User: A helix glutamate, with nanobody loops gathered around it, stands out at this site on a bacterial HicA family toxin from a type II toxin-antitoxin system.

The target is: MKSYTPKEIVEILIAHGFEPARIKGSHHVYVNRATGKRTVVPMHNKDLKKGTLHGILKQAGIDLKD

The starting nanobody is: EVQLVESGGGLVQAGGSLRLSCAASGFTDSRDPMGWYRQAPGKQRVVVASILSNGLTYYPDSVKGRFTISRDNAKNTVYLQMNSLKPEDTAVYYCAKLTHRGDDVILHWGQGTQVTVSS

The predicted pose of the binder on its target:
């Protein structure tokens, strides 16, 4: 399974219509105003753990497989 | 100072095509992600095309197969080719560019260009 950094996940969120909304320390909130969905990305320079990545994508409603 | 300037909007009949351009200036990395959004009157703006730093693209189902985003990094310009246009595509189209400064994420917007599709 491909590993993703927080920066790479942020690009995917933006590509799916999410916009940055609120920052709480290292946790950045992204919202999709069209769908009302929101998700939170922990910003650090290491790859996201698999469970954290899954949680971010599930909250965003994004499926990275076709 | 950073700037995004859209062009290429106009009036077109249903079934027609338009190509939008977005010129970026003042940015330090031409490979930062860019995208196109649209906003119809009274509606939320929504993404219609995006291109990531690695060159991957995304389109919502409503435009997939009809819209194509492309980028010329040497010119700091992103394009949106819109084919098979429908009246429901009528909106102001905005260019957007994402930048990173450390952990900060900044989404920059252009002024918009009007696209009107008549039946």
């Amino acid at each position: 399974m491909k590993s993703y950094t927080p920066k790479e996940i942020v690009e995917i969120l933006i590509a799916h219509g999410f916009e940055p909304a609120r920052i709480k320390g290292s946790h950045h909130v992204y919202v999709n105003r069209a769908t009302g969905k929101r998700t939170v990305v922990p910003m650090h320079n290491k790859d996201l753990k698999k469970g954290t990545l899954h949680g971010i994508l599930k909250q965003a409603g994004i499926d990275l497989k076709d | 100072e950073v700037q995004l300037v859209e062009s290429g909007g106009g009036l077109v009949q249903a079934g027609g095509s338009l190509r939008l351009s977005c010129a970026a200036s003042g940015f330090t990395d031409s490979r930062d992600p860019m995208g196109w959004y649209r906003q119809a009157p009274g509606k939320q703006r929504v993404v219609v095309a995006s291109i990531l730093s690695n060159g991957l693209t995304y389109y919502p189902d409503s435009v997939k197969g009809r819209f194509t985003i492309s980028r010329d990094n040497a010119k700091n310009t992103v394009y949106l080719q819109m084919n098979s246009l429908k009246p429901e595509d009528t909106a102001v189209y905005y260019c957007a560019k994402l930048t990173h400064r450390g952990d900060d994420v900044i989404l920059h917007w252009g002024q918009g260009t009007q696209v009107t599709v008549s039946s």

How do they meet?

Reply: All structures and binding outcomes here are computed predictions, with nothing measured in an assay. Residues are numbered sequentially along each chain, without an antibody scheme.

That glutamate is target Glu11. The binder's CDR1 and CDR2 loops meet its helix, the framework reaches target Ile14, Gly17, Glu19 and Arg33, and CDR3 touches target Lys7, Val10, Glu19, Pro20 and Met43. Each trial compares a binder mutation with the parent sequence, meaning the best design so far.

User: Give me a call on Tyr58Leu: keep, cut, or indifferent?

Reply: Indifferent; predicted binding is flat. In CDR2, Tyr58 rests against target Ala15 and His16, while leucine reaches only Ala15. The ring's contact with His16 seems dispensable, but with no gain, tyrosine stays.

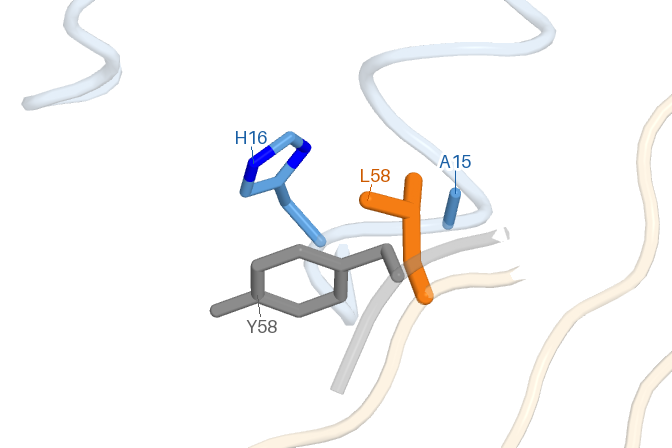
Tyr58Leu is shown with the old side chain in gray, the new one in orange, and target Ala15 and His16 in blue. In every panel, a dashed line is a polar contact in that particular model; the text goes by what most predictions agree on, which may be fewer bonds.

User: Would Asn54Ser strengthen the binder's predicted grip?

Reply: No, modelled binding stays roughly where it was. Neither residue makes lasting contact with the target from this CDR2 position, so shortening the polar side chain has little to affect. Asn54 remains.

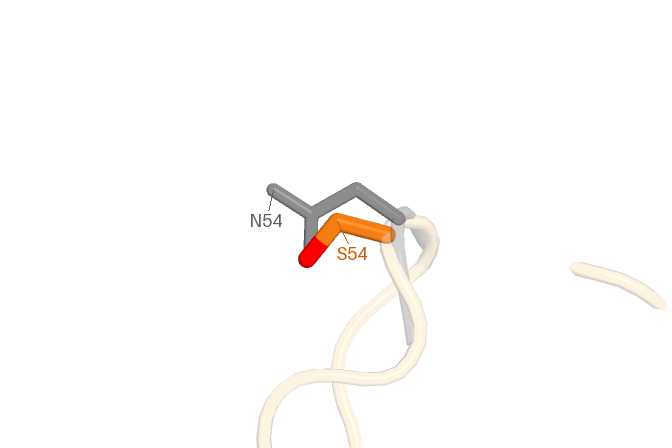
Asn54Ser is shown with no target residue near enough to draw.

User: How would Asp103Gly change the interaction?

Reply: It likely wouldn't change predicted binding. Asp103 in CDR3 lies against target Met43, whereas glycine only grazes target His28. Removing the side chain and its charge has no evident cost, suggesting that neither contributes much. The parent sequence stands.

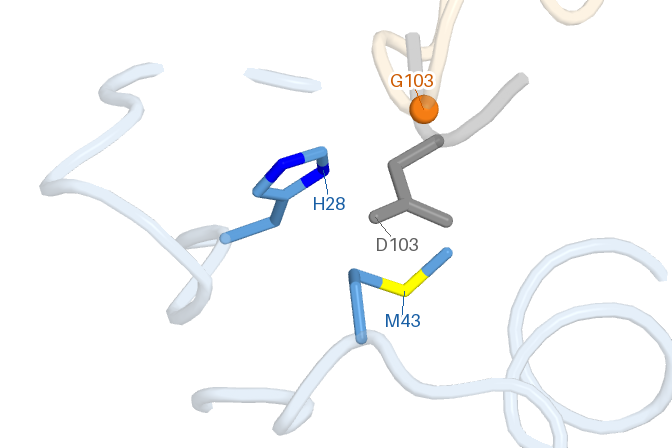
Asp103Gly is shown with target His28 and Met43.

User: Is the Val105Ala variant expected to bind more weakly than the parent sequence, or more strongly?

Reply: More strongly, by the prediction. Val105 in CDR3 touches target Val10 on the helix, while alanine sits against target Tyr30 on a strand. Trading a branched side chain for a methyl group may let the loop settle closer to that strand. Ala105 is carried forward.

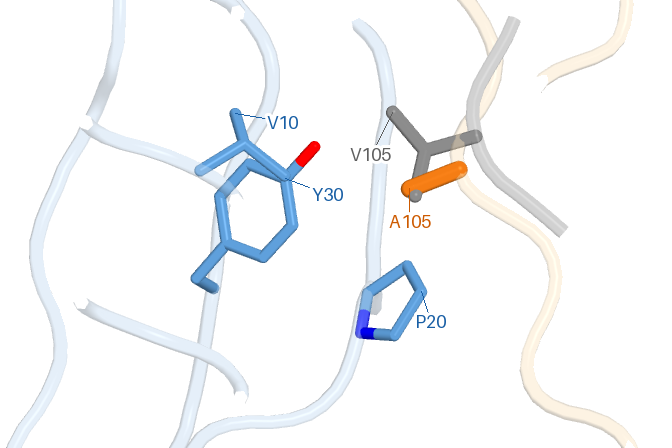
Val105Ala is shown with target Val10, Pro20 and Tyr30.

User: Which direction does predicted affinity move with Asp104Ile?

Reply: Upward, in the model. Asp104 in CDR3 only brushes target Ile23 and His28, whereas isoleucine packs against Ile23. A hydrocarbon side chain probably suits this nonpolar neighbour better than a carboxylate, which is costly to take out of water. Ile104 joins Ala105 in the parent sequence.

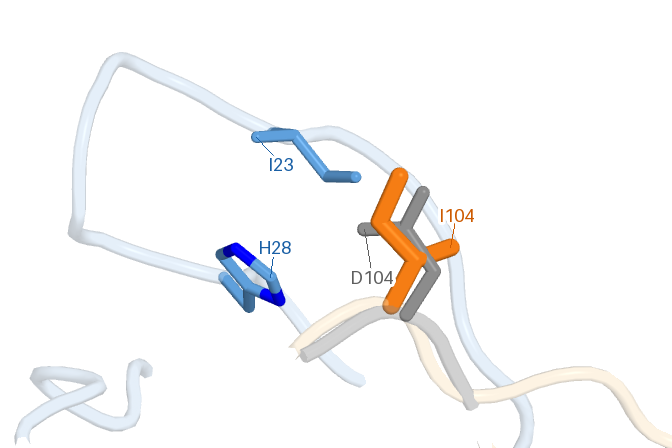
Asp104Ile is shown with target Ile23 and His28.

User: On this updated parent sequence, is Asn54Ser predicted to make the binder stick better?

Reply: No, computed binding is again about level. Even with CDR3 altered, neither asparagine nor serine steadily engages the target from this part of CDR2, and the mutation is left out.

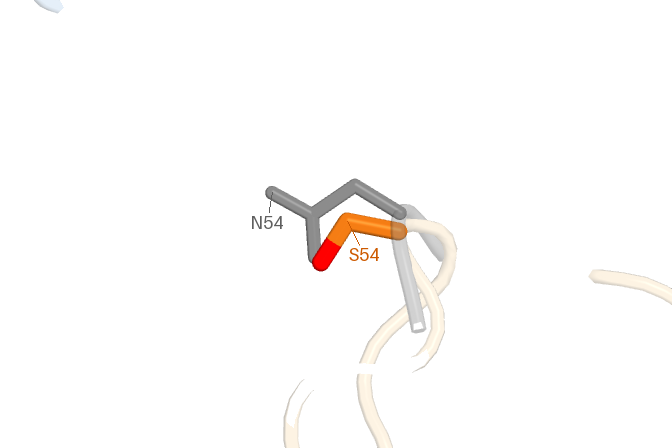
Asn54Ser is shown again, with no target residue within drawing range.

User: What is the call on Leu107Lys: keep, cut, or indifferent?

Reply: Cut; predicted binding worsens. In the current parent sequence, Leu107 of CDR3 lies against target Ile14, Glu19 and Pro20. Lysine keeps Ile14 and hydrogen bonds to the backbone of target Phe18, but gives up Glu19 and Pro20. Binder Gln44 also loses target Arg33. The new bond apparently cannot repay the lost packing, and no salt bridge to Glu19 appears.

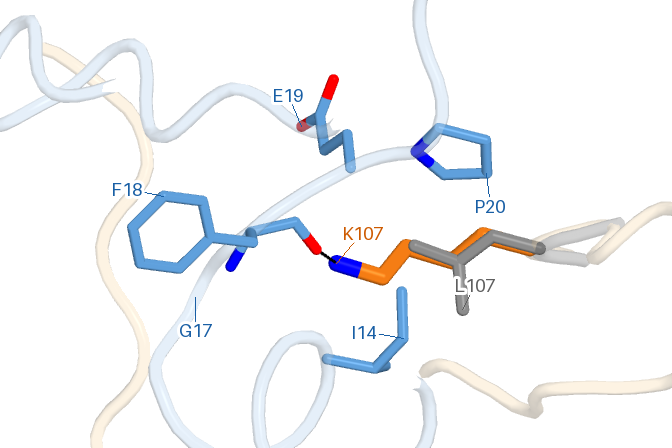
Leu107Lys is shown with target Ile14, Gly17, Phe18, Glu19 and Pro20.

User: Would Ile104Trp strengthen the modelled grip?

Reply: No, it is predicted to weaken it. Both side chains meet target Ile23, so the contacts alone do not explain the drop. Given the aspartate result, this CDR3 position may prefer a nonpolar group of moderate size. Ile104 stays.

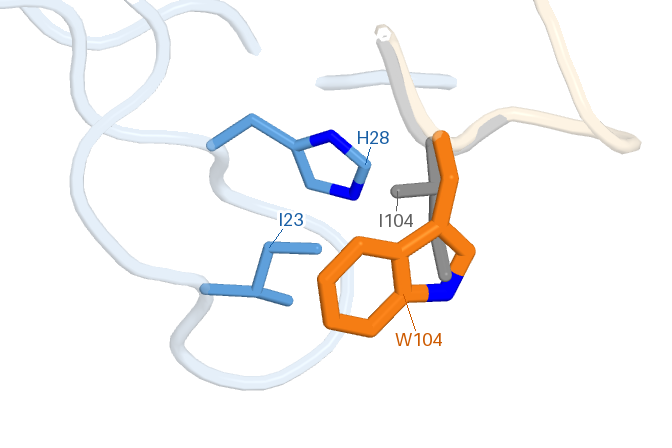
Ile104Trp is shown with target Ile23 and His28.

User: How would His100Tyr change the interaction?

Reply: The prediction shows little change. Either ring at this CDR3 position leans on target Lys7, and with tyrosine, binder Leu107 loses touch with target Ile14. Tyrosine finds no new partner, which may be why it offers no advantage. It is not adopted.

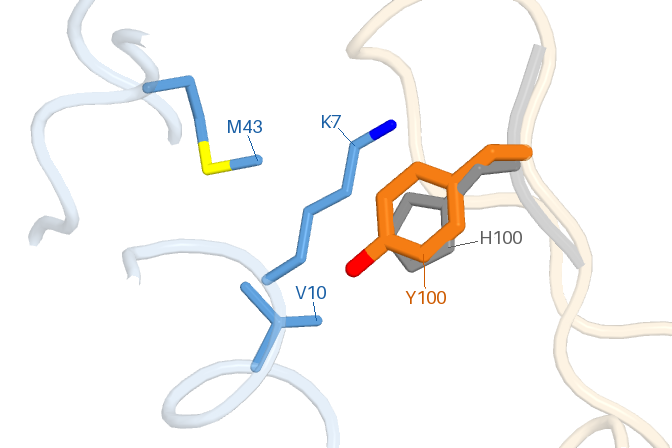
His100Tyr is shown with target Lys7, Val10 and Met43.

User: Would predicted binding be weaker or stronger with Asp103Met?

Reply: Probably neither; the predictions are roughly equal. Binder Asp103 now hydrogen bonds through its backbone to target His28 and touches target Met43. Methionine preserves these contacts and extends to target His44 and Asn45, seemingly to little effect. As with glycine, side chain identity appears unimportant here, and aspartate stays.

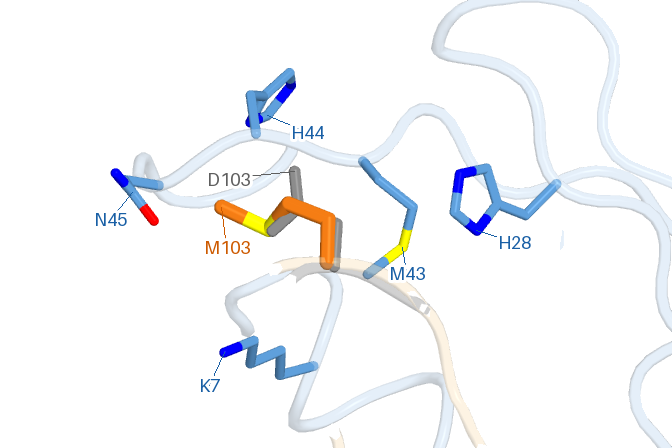
Asp103Met is shown with target Lys7, His28, Met43, His44 and Asn45.

User: Which way does computed affinity move with Leu52Asp?

Reply: Downward, by the prediction. Leu52 in CDR2 covers target Glu11 and Ala15, while aspartate holds no stable contact. Binder Ser53 also loses its backbone hydrogen bond to Glu11, and binder Tyr58 and Leu107 part from target Ala15 and Ile14, respectively. Replacing a nonpolar surface with a negative charge beside a glutamate plausibly unsettles the fit along the helix. Leu52 is retained.

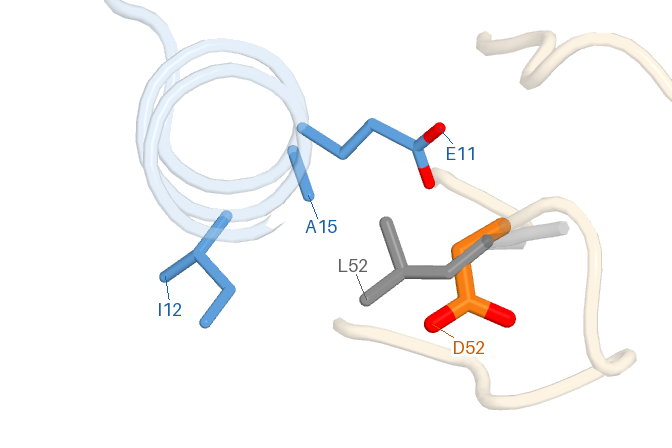
Leu52Asp is shown with target Glu11, Ile12 and Ala15.

User: My panel of designs includes Tyr58Glu. Is it expected to make the binder stick better?

Reply: No, predicted binding stays about the same. Glutamate still touches target Ala15 and replaces the ring's packing against target His16 with a hydrogen bond. Meanwhile, binder Ser50 loses its hydrogen bond to the Ala15 backbone. Together with the leucine result, this suggests a tolerant position. Tyr58 remains.

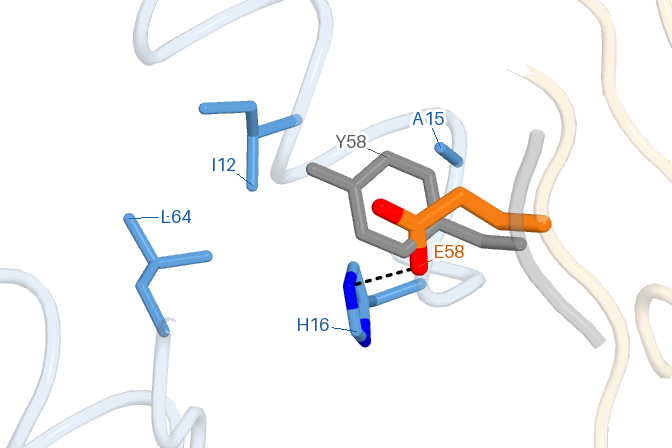
Tyr58Glu is shown with target Ile12, Ala15, His16 and Leu64.

User: Keep, cut, or indifferent on Gly102Glu?

Reply: Indifferent; computed binding is flat. This CDR3 residue hydrogen bonds to target Lys7 through its backbone, which glutamate does just as glycine does. The added carboxylate gains no salt bridge, and the parent sequence keeps Gly102.

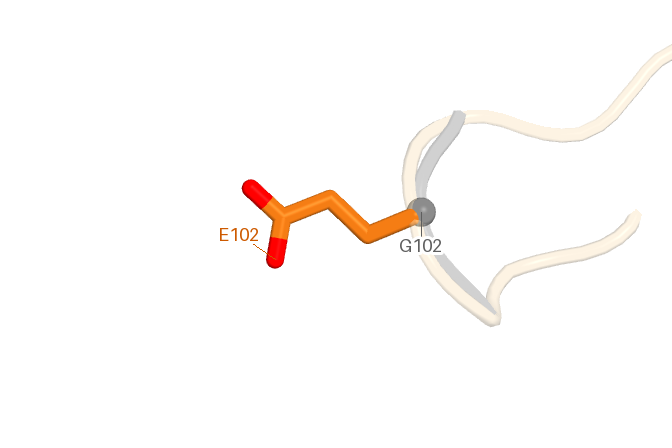
Gly102Glu is shown without any target residue drawn.

User: Would Ser53Asn tighten the predicted hold on the target?

Reply: No, the modelled hold weakens. Ser53 in CDR2 hydrogen bonds to target Glu11 through its backbone and its hydroxyl. Asparagine keeps a side chain bond but loses the backbone one. Elsewhere, binder His100 gains a hydrogen bond to Glu11, and binder Gln44 leaves target Ala34. Serine's shortness may be what lets Glu11 reach the loop's backbone, and Ser53 stays.

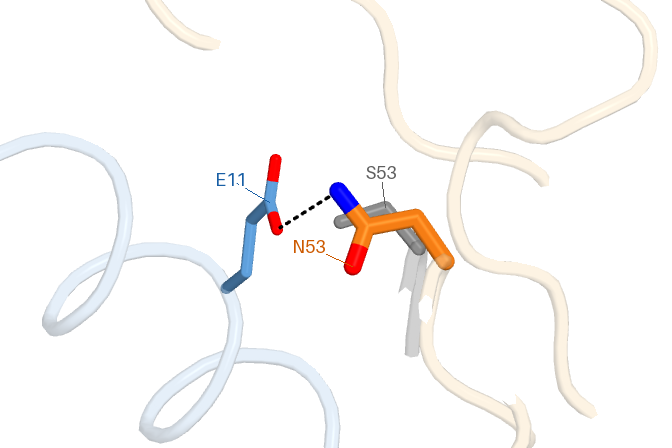
Ser53Asn is shown with target Glu11.

User: How would Leu52Trp change the interaction?

Reply: It is predicted to weaken it greatly. Leucine contacts target Glu11 and Ala15, whereas tryptophan meets target Ile12 and Ala15, and binder Ser53 loses its backbone bond to Glu11. In the binder framework, Val46 replaces Gln44 against target Ala34. The bulky ring probably shifts how the binder sits on the helix. With aspartate also unfavorable, both size and nonpolar character seem to matter, and Leu52 stays.

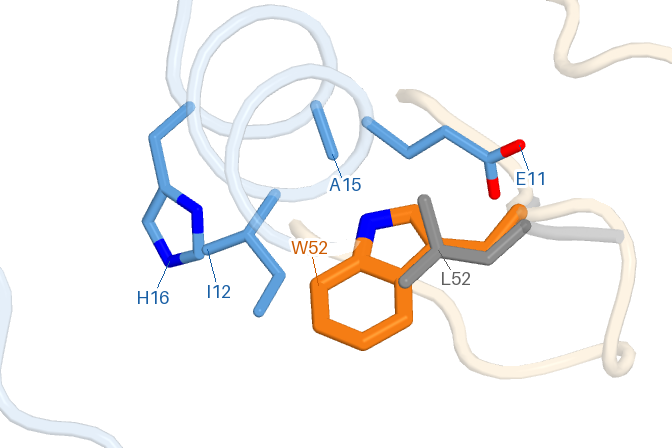
Leu52Trp is shown with target Glu11, Ile12, Ala15 and His16.

User: Is His100Trp expected to bind more weakly than the parent sequence, or more strongly?

Reply: More strongly, according to the prediction. Histidine touches only target Lys7, while tryptophan spans target Lys7, Val10 and Met43. Its larger ring system seems to cover a nonpolar patch that neither histidine nor tyrosine reaches. Binder Leu107 loses target Ile14, as it does with tyrosine, but the balance is favorable. Trp100 enters the parent sequence.

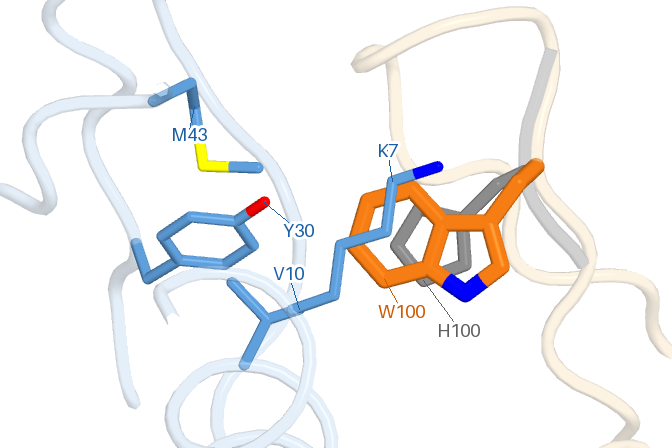
His100Trp is shown with target Lys7, Val10, Tyr30 and Met43.

User: Which direction does modelled affinity move with Pro33Leu?

Reply: Nowhere; the prediction stays about level. Pro33 in CDR1 touches target Glu11, and leucine adds target Ile14 and Ala15. Binder Leu52 picks up target Ile12, while binder Leu107 regains Ile14 but loses target Glu19. The contacts do not explain why the broader packing brings no benefit. Proline remains.

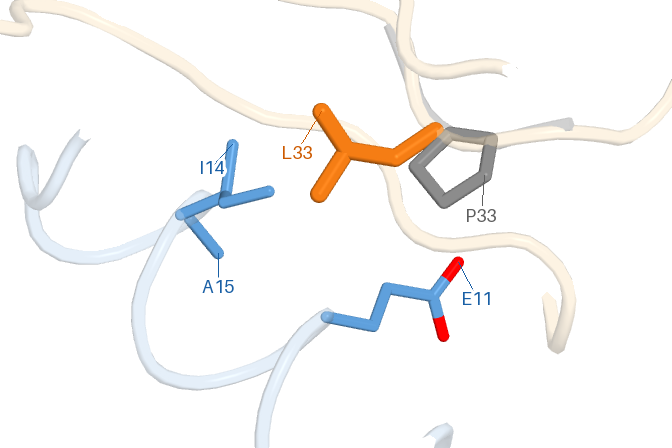
Pro33Leu is shown with target Glu11, Ile14 and Ala15.

User: In your view, is Leu98Met predicted to make the binder stick better?

Reply: No, expected binding is roughly unchanged. Leu98 in CDR3 rests on target Glu11 and Ile14, and methionine keeps only Ile14. Binder Asp103 gains a salt bridge with target Lys7, while binder Tyr58 loses target Ala15. These shifts may offset each other, and Leu98 stays.

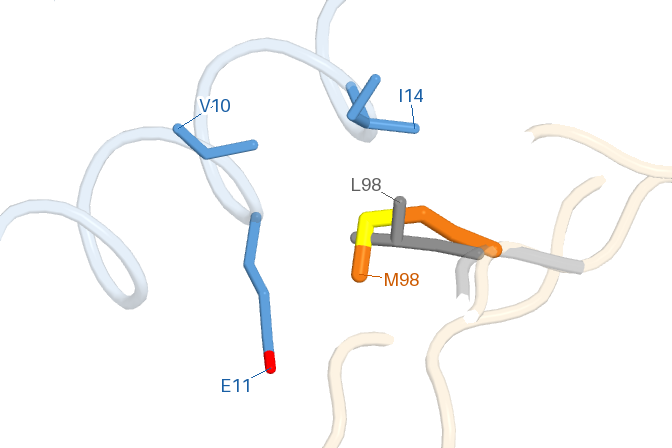
Leu98Met is shown with target Val10, Glu11 and Ile14.

User: Which design comes out best overall?

Reply: The one combining Val105Ala, Asp104Ile and His100Trp, all in CDR3. It is predicted to bind far better than the start, and its interface is modelled with confidence.

Its sequence is: EVQLVESGGGLVQAGGSLRLSCAASGFTDSRDPMGWYRQAPGKQRVVVASILSNGLTYYPDSVKGRFTISRDNAKNTVYLQMNSLKPEDTAVYYCAKLTWRGDIAILHWGQGTQVTVSS

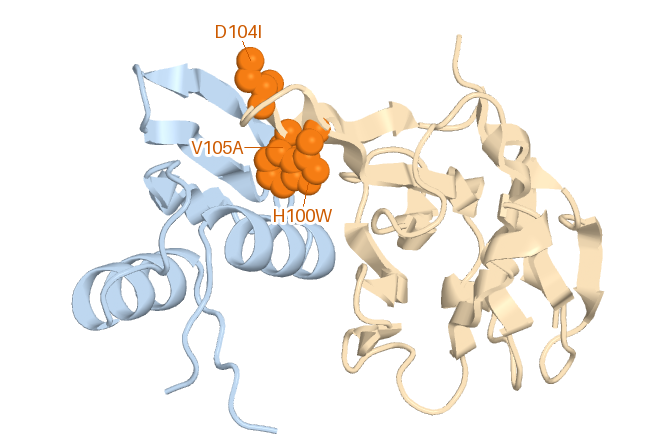
The whole final complex is shown with the target in pale blue, the binder in pale orange, and the side chains that differ from the start as orange spheres.

User: What does this target want from a binder?

Reply: The predictions favor nonpolar side chains sized to each spot along CDR3. That means a broad aromatic Trp100 across target Lys7, Val10 and Met43, a medium-sized Ile104 on target Ile23, a small Ala105 against target Tyr30, and Leu107 over target Glu19 and Pro20.

In CDR2, they favor Leu52 against target Glu11 and Ala15, beside a short Ser53 that bonds to Glu11 through backbone and side chain. Every variant that loses that backbone bond is predicted to bind worse. Binder Tyr37 and Ser50 also hydrogen bond to the helix backbone, though no trial mutates them.

Binder positions 33, 54, 58, 98, 102 and 103 accept the substitutions tried without gain, even when contacts are added. The predictions argue against aspartate at 52, lysine at 107, asparagine at 53, aspartate or tryptophan at 104 and, most strongly, tryptophan at 52.